Target, a DUF3006 domain-containing protein from Marinilactibacillus: MKVVFESLENNLAKLVPDSKSDEIIVRKEMLPKGCKIGDVLEIEQSDKDAEVSVKILRSETKKRFQANKEKRQRLLKRKH

Starting design, a 67-residue minibinder: MFKEAMRILREARSALNSGRFSESRRLVMEVIDKYIKSEDFIEAIGIFKASKIMNEAESILDELDAQ

Modelled complex:
Amino acid sequence: MKVVFESLENNLAKLVPDSKSDEIIVRKEMLPKGCKIGDVLEIEQSDKDAEVSVKILRSETKKRFQANKEKRQRLLKRKH
Amino acid sequence: MFKEAMRILREARSALNSGRFSESRRLVMEVIDKYIKSEDFIEAIGIFKASKIMNEAESILDELDAQ
């Protein structure tokens, strides 16, 4: 499942899914080393023991930043 | 940045729904000029919150242009 790291408060990370699912709250320690606010993450949960795997999707993060920059430019040109 | 921008956009949407089209457009343009136009906008608040602001601004402008 893909999510965006939206915020960090009191060692609780708010992760917002791409789907219409509710946001997910996890402890900061569950996040990969070097994870930053705005990163796109892949979350995989094992059915066997509720073990959670979190991976940074650096290519996807870069693509989404670029898409946001393009949308920003389109809005700035739109003034009409 | 995020809370203020969303507050202004809520006012813009309210004005649109009330038929105050010039006021709505002015408020959306305020968000664009004050927040979205900043070169560090996306980096400052992150891709999720930036997209939320831009999508709402674009949606309101689309509706205004349809008037």
């Amino acid at each position: 499942m893909k999510v965006v790291f939206e915020s960090l408060e009191n060692n609780l990370a708010k992760l917002v899914p791409d789907s219409k699912s509710d946001e997910i709250i996890v402890r900061k320690e569950m996040l990969p080393k070097g994870c930053k606010i705005g990163d796109v993450l892949e979350i995989e949960q094992s059915d066997k023991d509720a073990e959670v795997s979190v991976k940074i999707l650096r290519s996807e993060t870069k693509k989404r930043f670029q898409a946001n920059k393009e949308k920003r430019q389109r809005l700035l040109k739109r003034k009409h | 940045m995020f809370k203020e921008a969303m507050r202004i956009l809520r006012e813009a949407r309210s004005a649109l729904n009330s038929g105050r089209f010039s006021e709505s457009r002015r408020l959306v343009m305020e968000v664009i000029d004050k927040y979205i136009k900043s070169e560090d906008f996306i980096e400052a608040i992150g891709i999720f919150k930036a997209s939320k602001i831009m999508n709402e601004a674009e949606s309101i402008l689309d509706e205004l242009d349809a008037q």

The site has two parts. The target's strands present V4 and V16 beside the acidic E6, while a helix and its trailing loop, running from around F65 to H80, mix leucines with many lysines and arginines. The starting binder meets the strands with I47, F48 and K49, around the beginning of its fourth helix. Further along that helix, M54 lies against the target's helix, and E58, D62 and D65 form salt bridges with target arginines.

All structures and outcomes here are computed predictions, not laboratory measurements.

## Design 1: N55D + L61E

N55D + L61E ranks about level with the starting design, which remains the parent, the best design so far. Both mutations put acids on helix 4. Position 55 trades its hydrogen bond to target K71 for a salt bridge. E61 stays against target R78, adding a salt bridge there and a hydrogen bond to H80. The charges are complementary, but exposed ion pairs may gain little over contact with water.

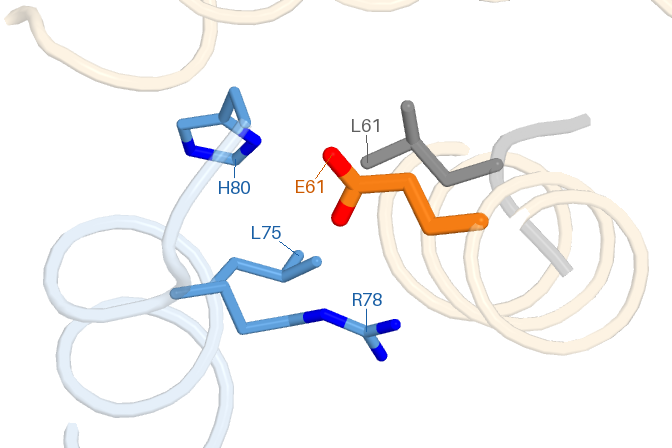
L61E beside target L75, R78 and H80, with the old side chain gray, the new one orange and target residues blue. Each close-up shows one of several predicted models, with close polar atoms joined by dashes; a bond that most other predictions lack is treated as absent in the text.

## Design 2: F48P

F48P makes no real difference to the ranking and is not kept. At the start of helix 4, phenylalanine covers target V4 and V16, whereas proline reaches only V4. The large aromatic ring appears dispensable.

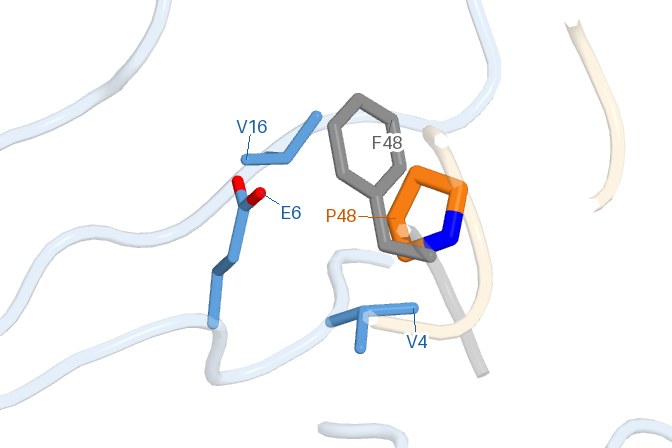
F48P with target V4, E6 and V16.

## Design 3: I47N + L61E

With I47N + L61E, the result is roughly a tie, so the parent stays. In the loop before helix 4, I47 touches target V4, R64 and F65. Asparagine retains F65 and hydrogen bonds to N68. E61 again pairs with target R78 and H80, and binder R25 meets H80. The polar gains may simply offset lost nonpolar contact.

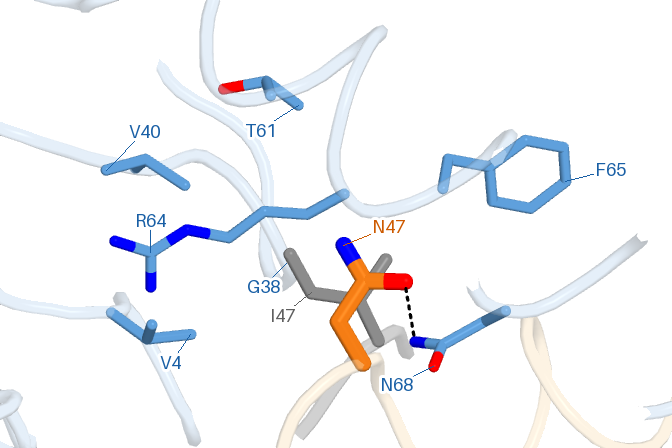
I47N among target residues including V4, R64, F65 and N68.

## Design 4: I36L + F48P

I36L + F48P ranks better and becomes the parent. On helix 2, L36 preserves the backbone hydrogen bond to target R72. P48 now nestles against target V4, E6, I37 and G38. Binder I32, S51 and K52 gain contacts with target L76, N68 and E6 respectively, while binder S38 and I42 lose some of theirs.

Proline suits a helix's first turn, but F48P alone changed little. The gain therefore seems to need I36L, either by itself or together with the proline.

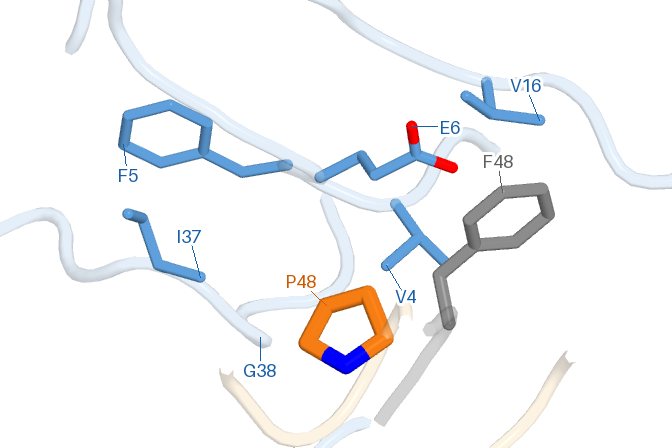
F48P with target V4, F5, E6, V16, I37 and G38.

## Design 5: I32V + P48T

I32V + P48T comes out behind in the prediction and is dropped. On helix 2, the shorter V32 keeps target L76 but loses L75. T48 only grazes the strands where proline sat closely, and binder K52 loses its salt bridge to target E6. Looser packing at either position could be responsible.

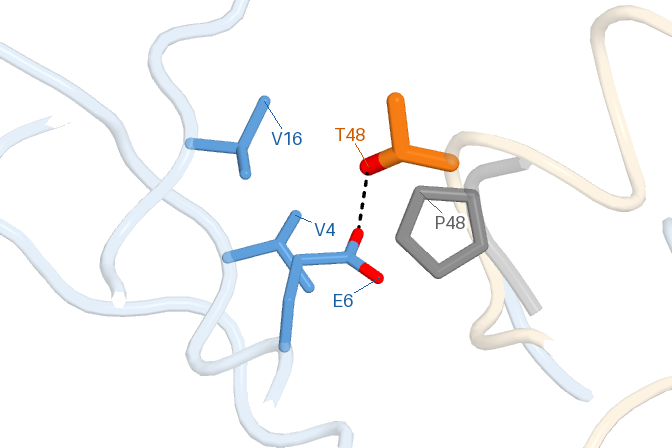
P48T near target V4, E6 and V16, with the old binder laid onto the new pose.

## Design 6: P48I + L61N

P48I + L61N ranks far worse, leaving the parent in place. I48 holds target V4 and E6 but gives up I37 and G38. N61 still touches target R78, without leucine's backbone hydrogen bond, and binder D62 loses its salt bridge to that arginine. Disturbing both ends of helix 4 may explain the large drop, though the mutations cannot be judged separately.

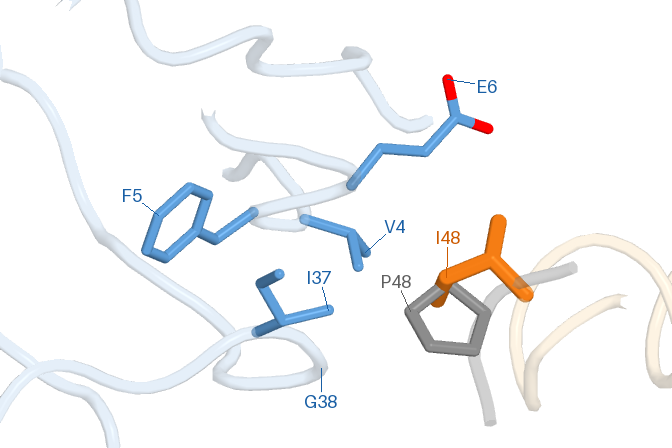
P48I with target V4, F5, E6, I37 and G38.

## Design 7: M29F + I42K

M29F + I42K comes out ahead, and both mutations carry forward. On helix 2, M29 touched only target K79, while phenylalanine spreads across R78, K79 and H80. On helix 3, K42 rests against target R72, which isoleucine hardly reached. Binder L36 also gains target L75 and binder I45 gains N68, although P48 loses I37 and G38.

Long basic side chains offer surface for packing as well as charge, and either mutation may take advantage of that.

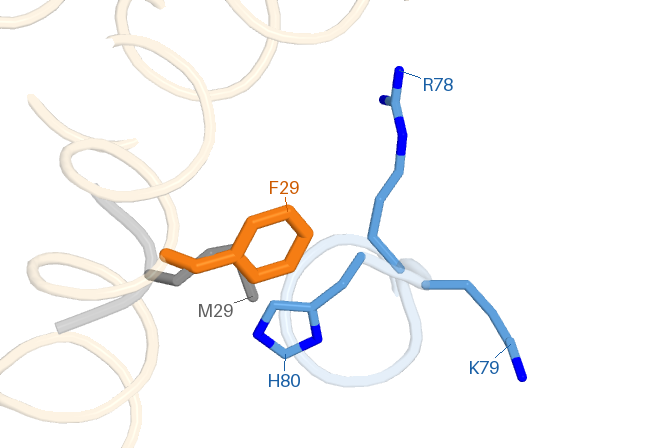
M29F with target R78, K79 and H80.

## Design 8: K49S

K49S ranks better, giving a new parent. Near the start of helix 4, lysine lay against target E6 but also brought its positive charge close to target K14. Serine keeps the backbone hydrogen bond to E6 and adds one through its hydroxyl. The benefit plausibly comes from that bond, from relief of the repulsion, or both.

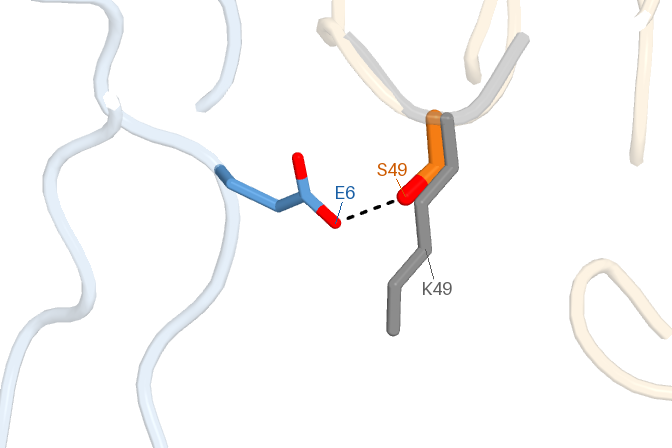
K49S with target E6.

## Design 9: K37L + M54H

K37L + M54H falls far behind and is discarded. The binder adopts a different pose. M54 had sat among target N68, K71, R72 and L75, whereas histidine lies by L75 and K79. Position 37, on helix 2, moves from target R72 and L76 to R74, L75 and R78. A rigid, polar ring may fit poorly where flexible methionine sat, but K37L could also contribute.

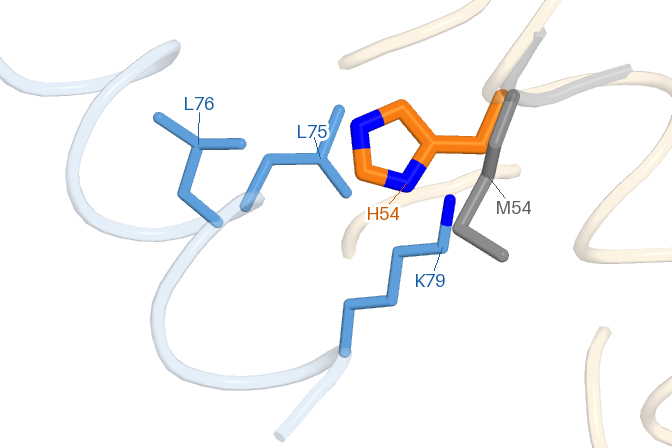
M54H near target L75, L76 and K79, with the old binder laid onto the new pose.

## Design 10: V28A + M54L

The ranking holds about steady with V28A + M54L, and neither is adopted. Position 28 on helix 2 has no consistent target contact before or after. L54 keeps target N68, K71 and R72 while losing L75, suggesting that another aliphatic side chain can stand in for methionine.

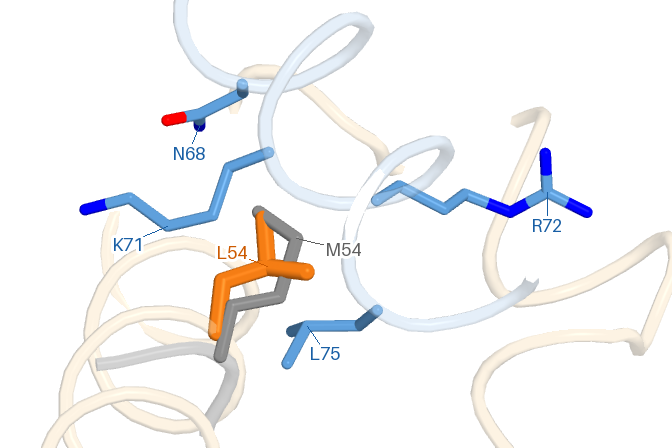
M54L with target N68, K71, R72 and L75.

## Design 11: L36Y + F41N

L36Y + F41N ranks worse and is set aside. Tyrosine merely brushes target R72, losing leucine's backbone hydrogen bond there and its contact with L75. Neighboring binder K37 also lets go of target R72 and L76. On helix 3, position 41 loses its faint contact with R72. Tyrosine may be too bulky, or removing phenylalanine may unsettle the binder's own packing.

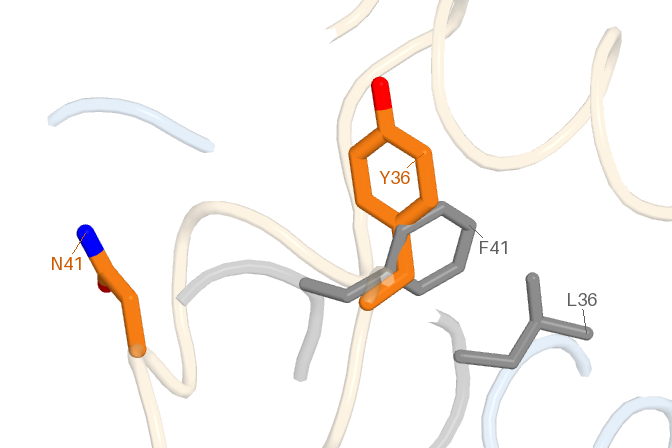
L36Y + F41N, with the old binder laid onto the new pose and no target residue near enough to draw.

## Design 12: R25M + K37I

R25M + K37I finishes about even with the parent, which stays. Both positions are on helix 2. Residue 25 remains at the fringe, near target H80. I37 reproduces lysine's backbone hydrogen bond to target R72 and its contact with L76, so those interactions apparently need no positive charge.

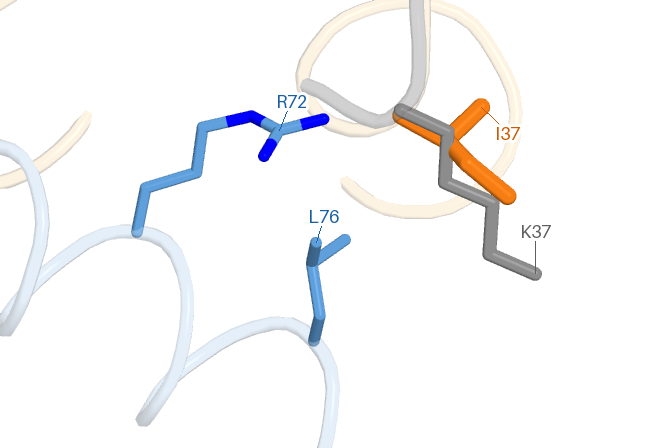
K37I with target R72 and L76.

## Design 13: I45N

I45N comes out behind and is not retained. From the loop after helix 3, isoleucine lies across target F65, N68, K69 and R72. Asparagine stays on N68 and adds a hydrogen bond to the backbone of F65, but gives up the rest of that packing. The new bond seems a poor trade for broad nonpolar contact.

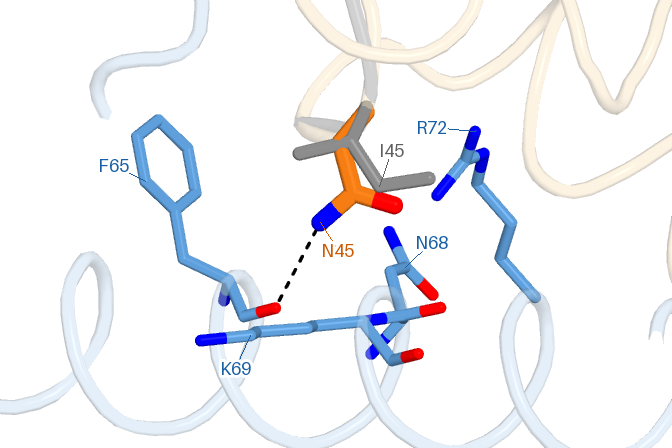
I45N with target F65, N68, K69 and R72.

## Design 14: M1P + S51T

M1P + S51T ranks better and takes over as parent. Position 1, at the binder's tip, makes no lasting target contact in either form. On helix 4, T51 hydrogen bonds to target N68 just as serine did, and binder K37 loses its backbone bond to target R72. The contacts do not explain the gain, and neither mutation can be credited alone.

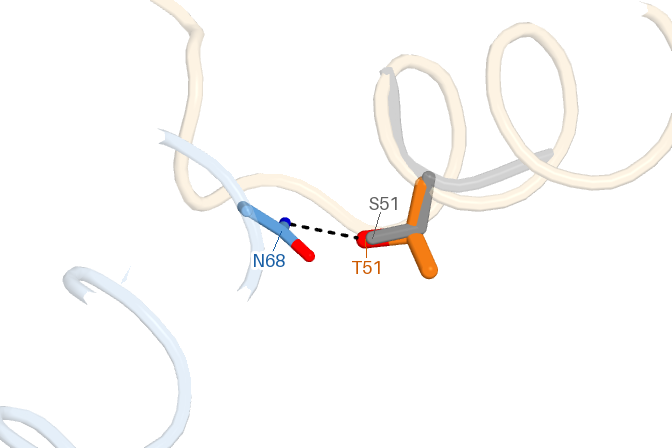
S51T with target N68.

## Design 15: D33E

D33E leaves the ranking essentially unchanged and is not kept. Neither acid at this helix 2 position engages the target steadily. Binder I32 slips off target L75 at no evident cost.

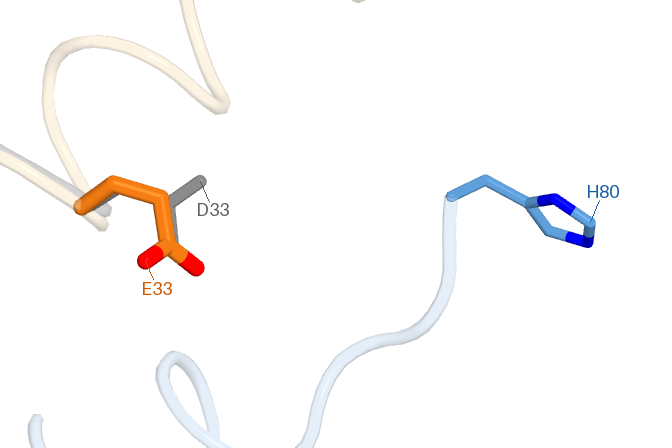
D33E with target H80.

## Design 16: I32V

I32V ranks about the same, so the parent stands. As in design 5, valine keeps target L76 and loses L75. This points toward P48T as the likelier cause of that earlier drop, although the parents differ.

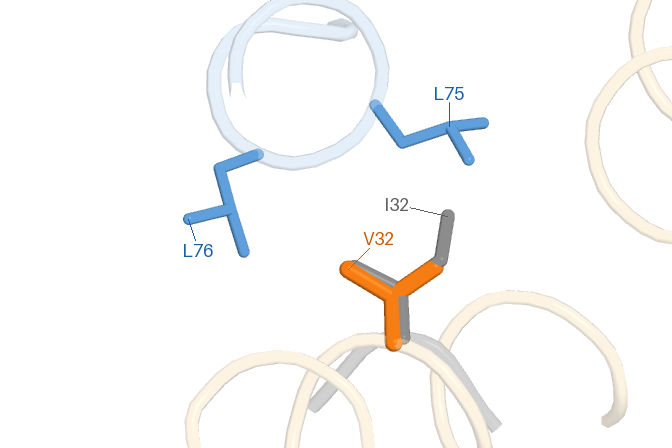
I32V with target L75 and L76.

## The final design and what the target wants

The best overall is design 14, which ranks far better than the start and carries M1P + M29F + I36L + I42K + F48P + K49S + S51T.

Its sequence: PFKEAMRILREARSALNSGRFSESRRLVFEVIDKYLKSEDFKEAIGIPSATKIMNEAESILDELDAQ

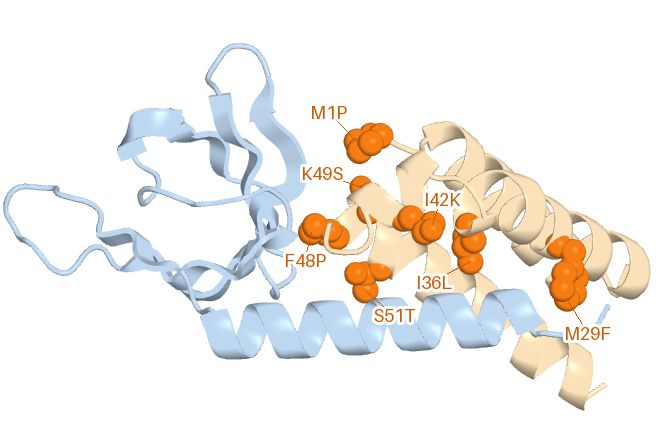
The final complex, with the target pale blue, the binder pale orange and side chains that differ from the start as orange spheres.

Along the target's helix and trailing loop, the predictions favor nonpolar packing despite the abundant positive charge. Binder I45, across target F65 to R72, has the most direct support. Methionine or leucine suits binder position 54. In the confidently predicted final interface, binder I32, L36 and K37 cover target L75 and L76, K42 leans on target R72, and the aromatic F29 spans target R78 to H80.

At the strands, the favored arrangement is a compact proline at binder 48 against target V4 and V16, followed by a small hydrogen bond donor at 49 for target E6. Helix 4 supplies further polar partners: T51 for target N68, N55 for K71, E58 for R74, and D62 and D65 for R78, which binder L61 also holds. Extra acids at 55 and 61 bring no clear predicted benefit.

The predictions argue against asparagine in place of binder I45 and against lysine at 49, near target K14. Threonine or isoleucine at 48, histidine at 54, tyrosine at 36, and asparagine at 41 or 61 also deserve caution, though each was tested only alongside another mutation.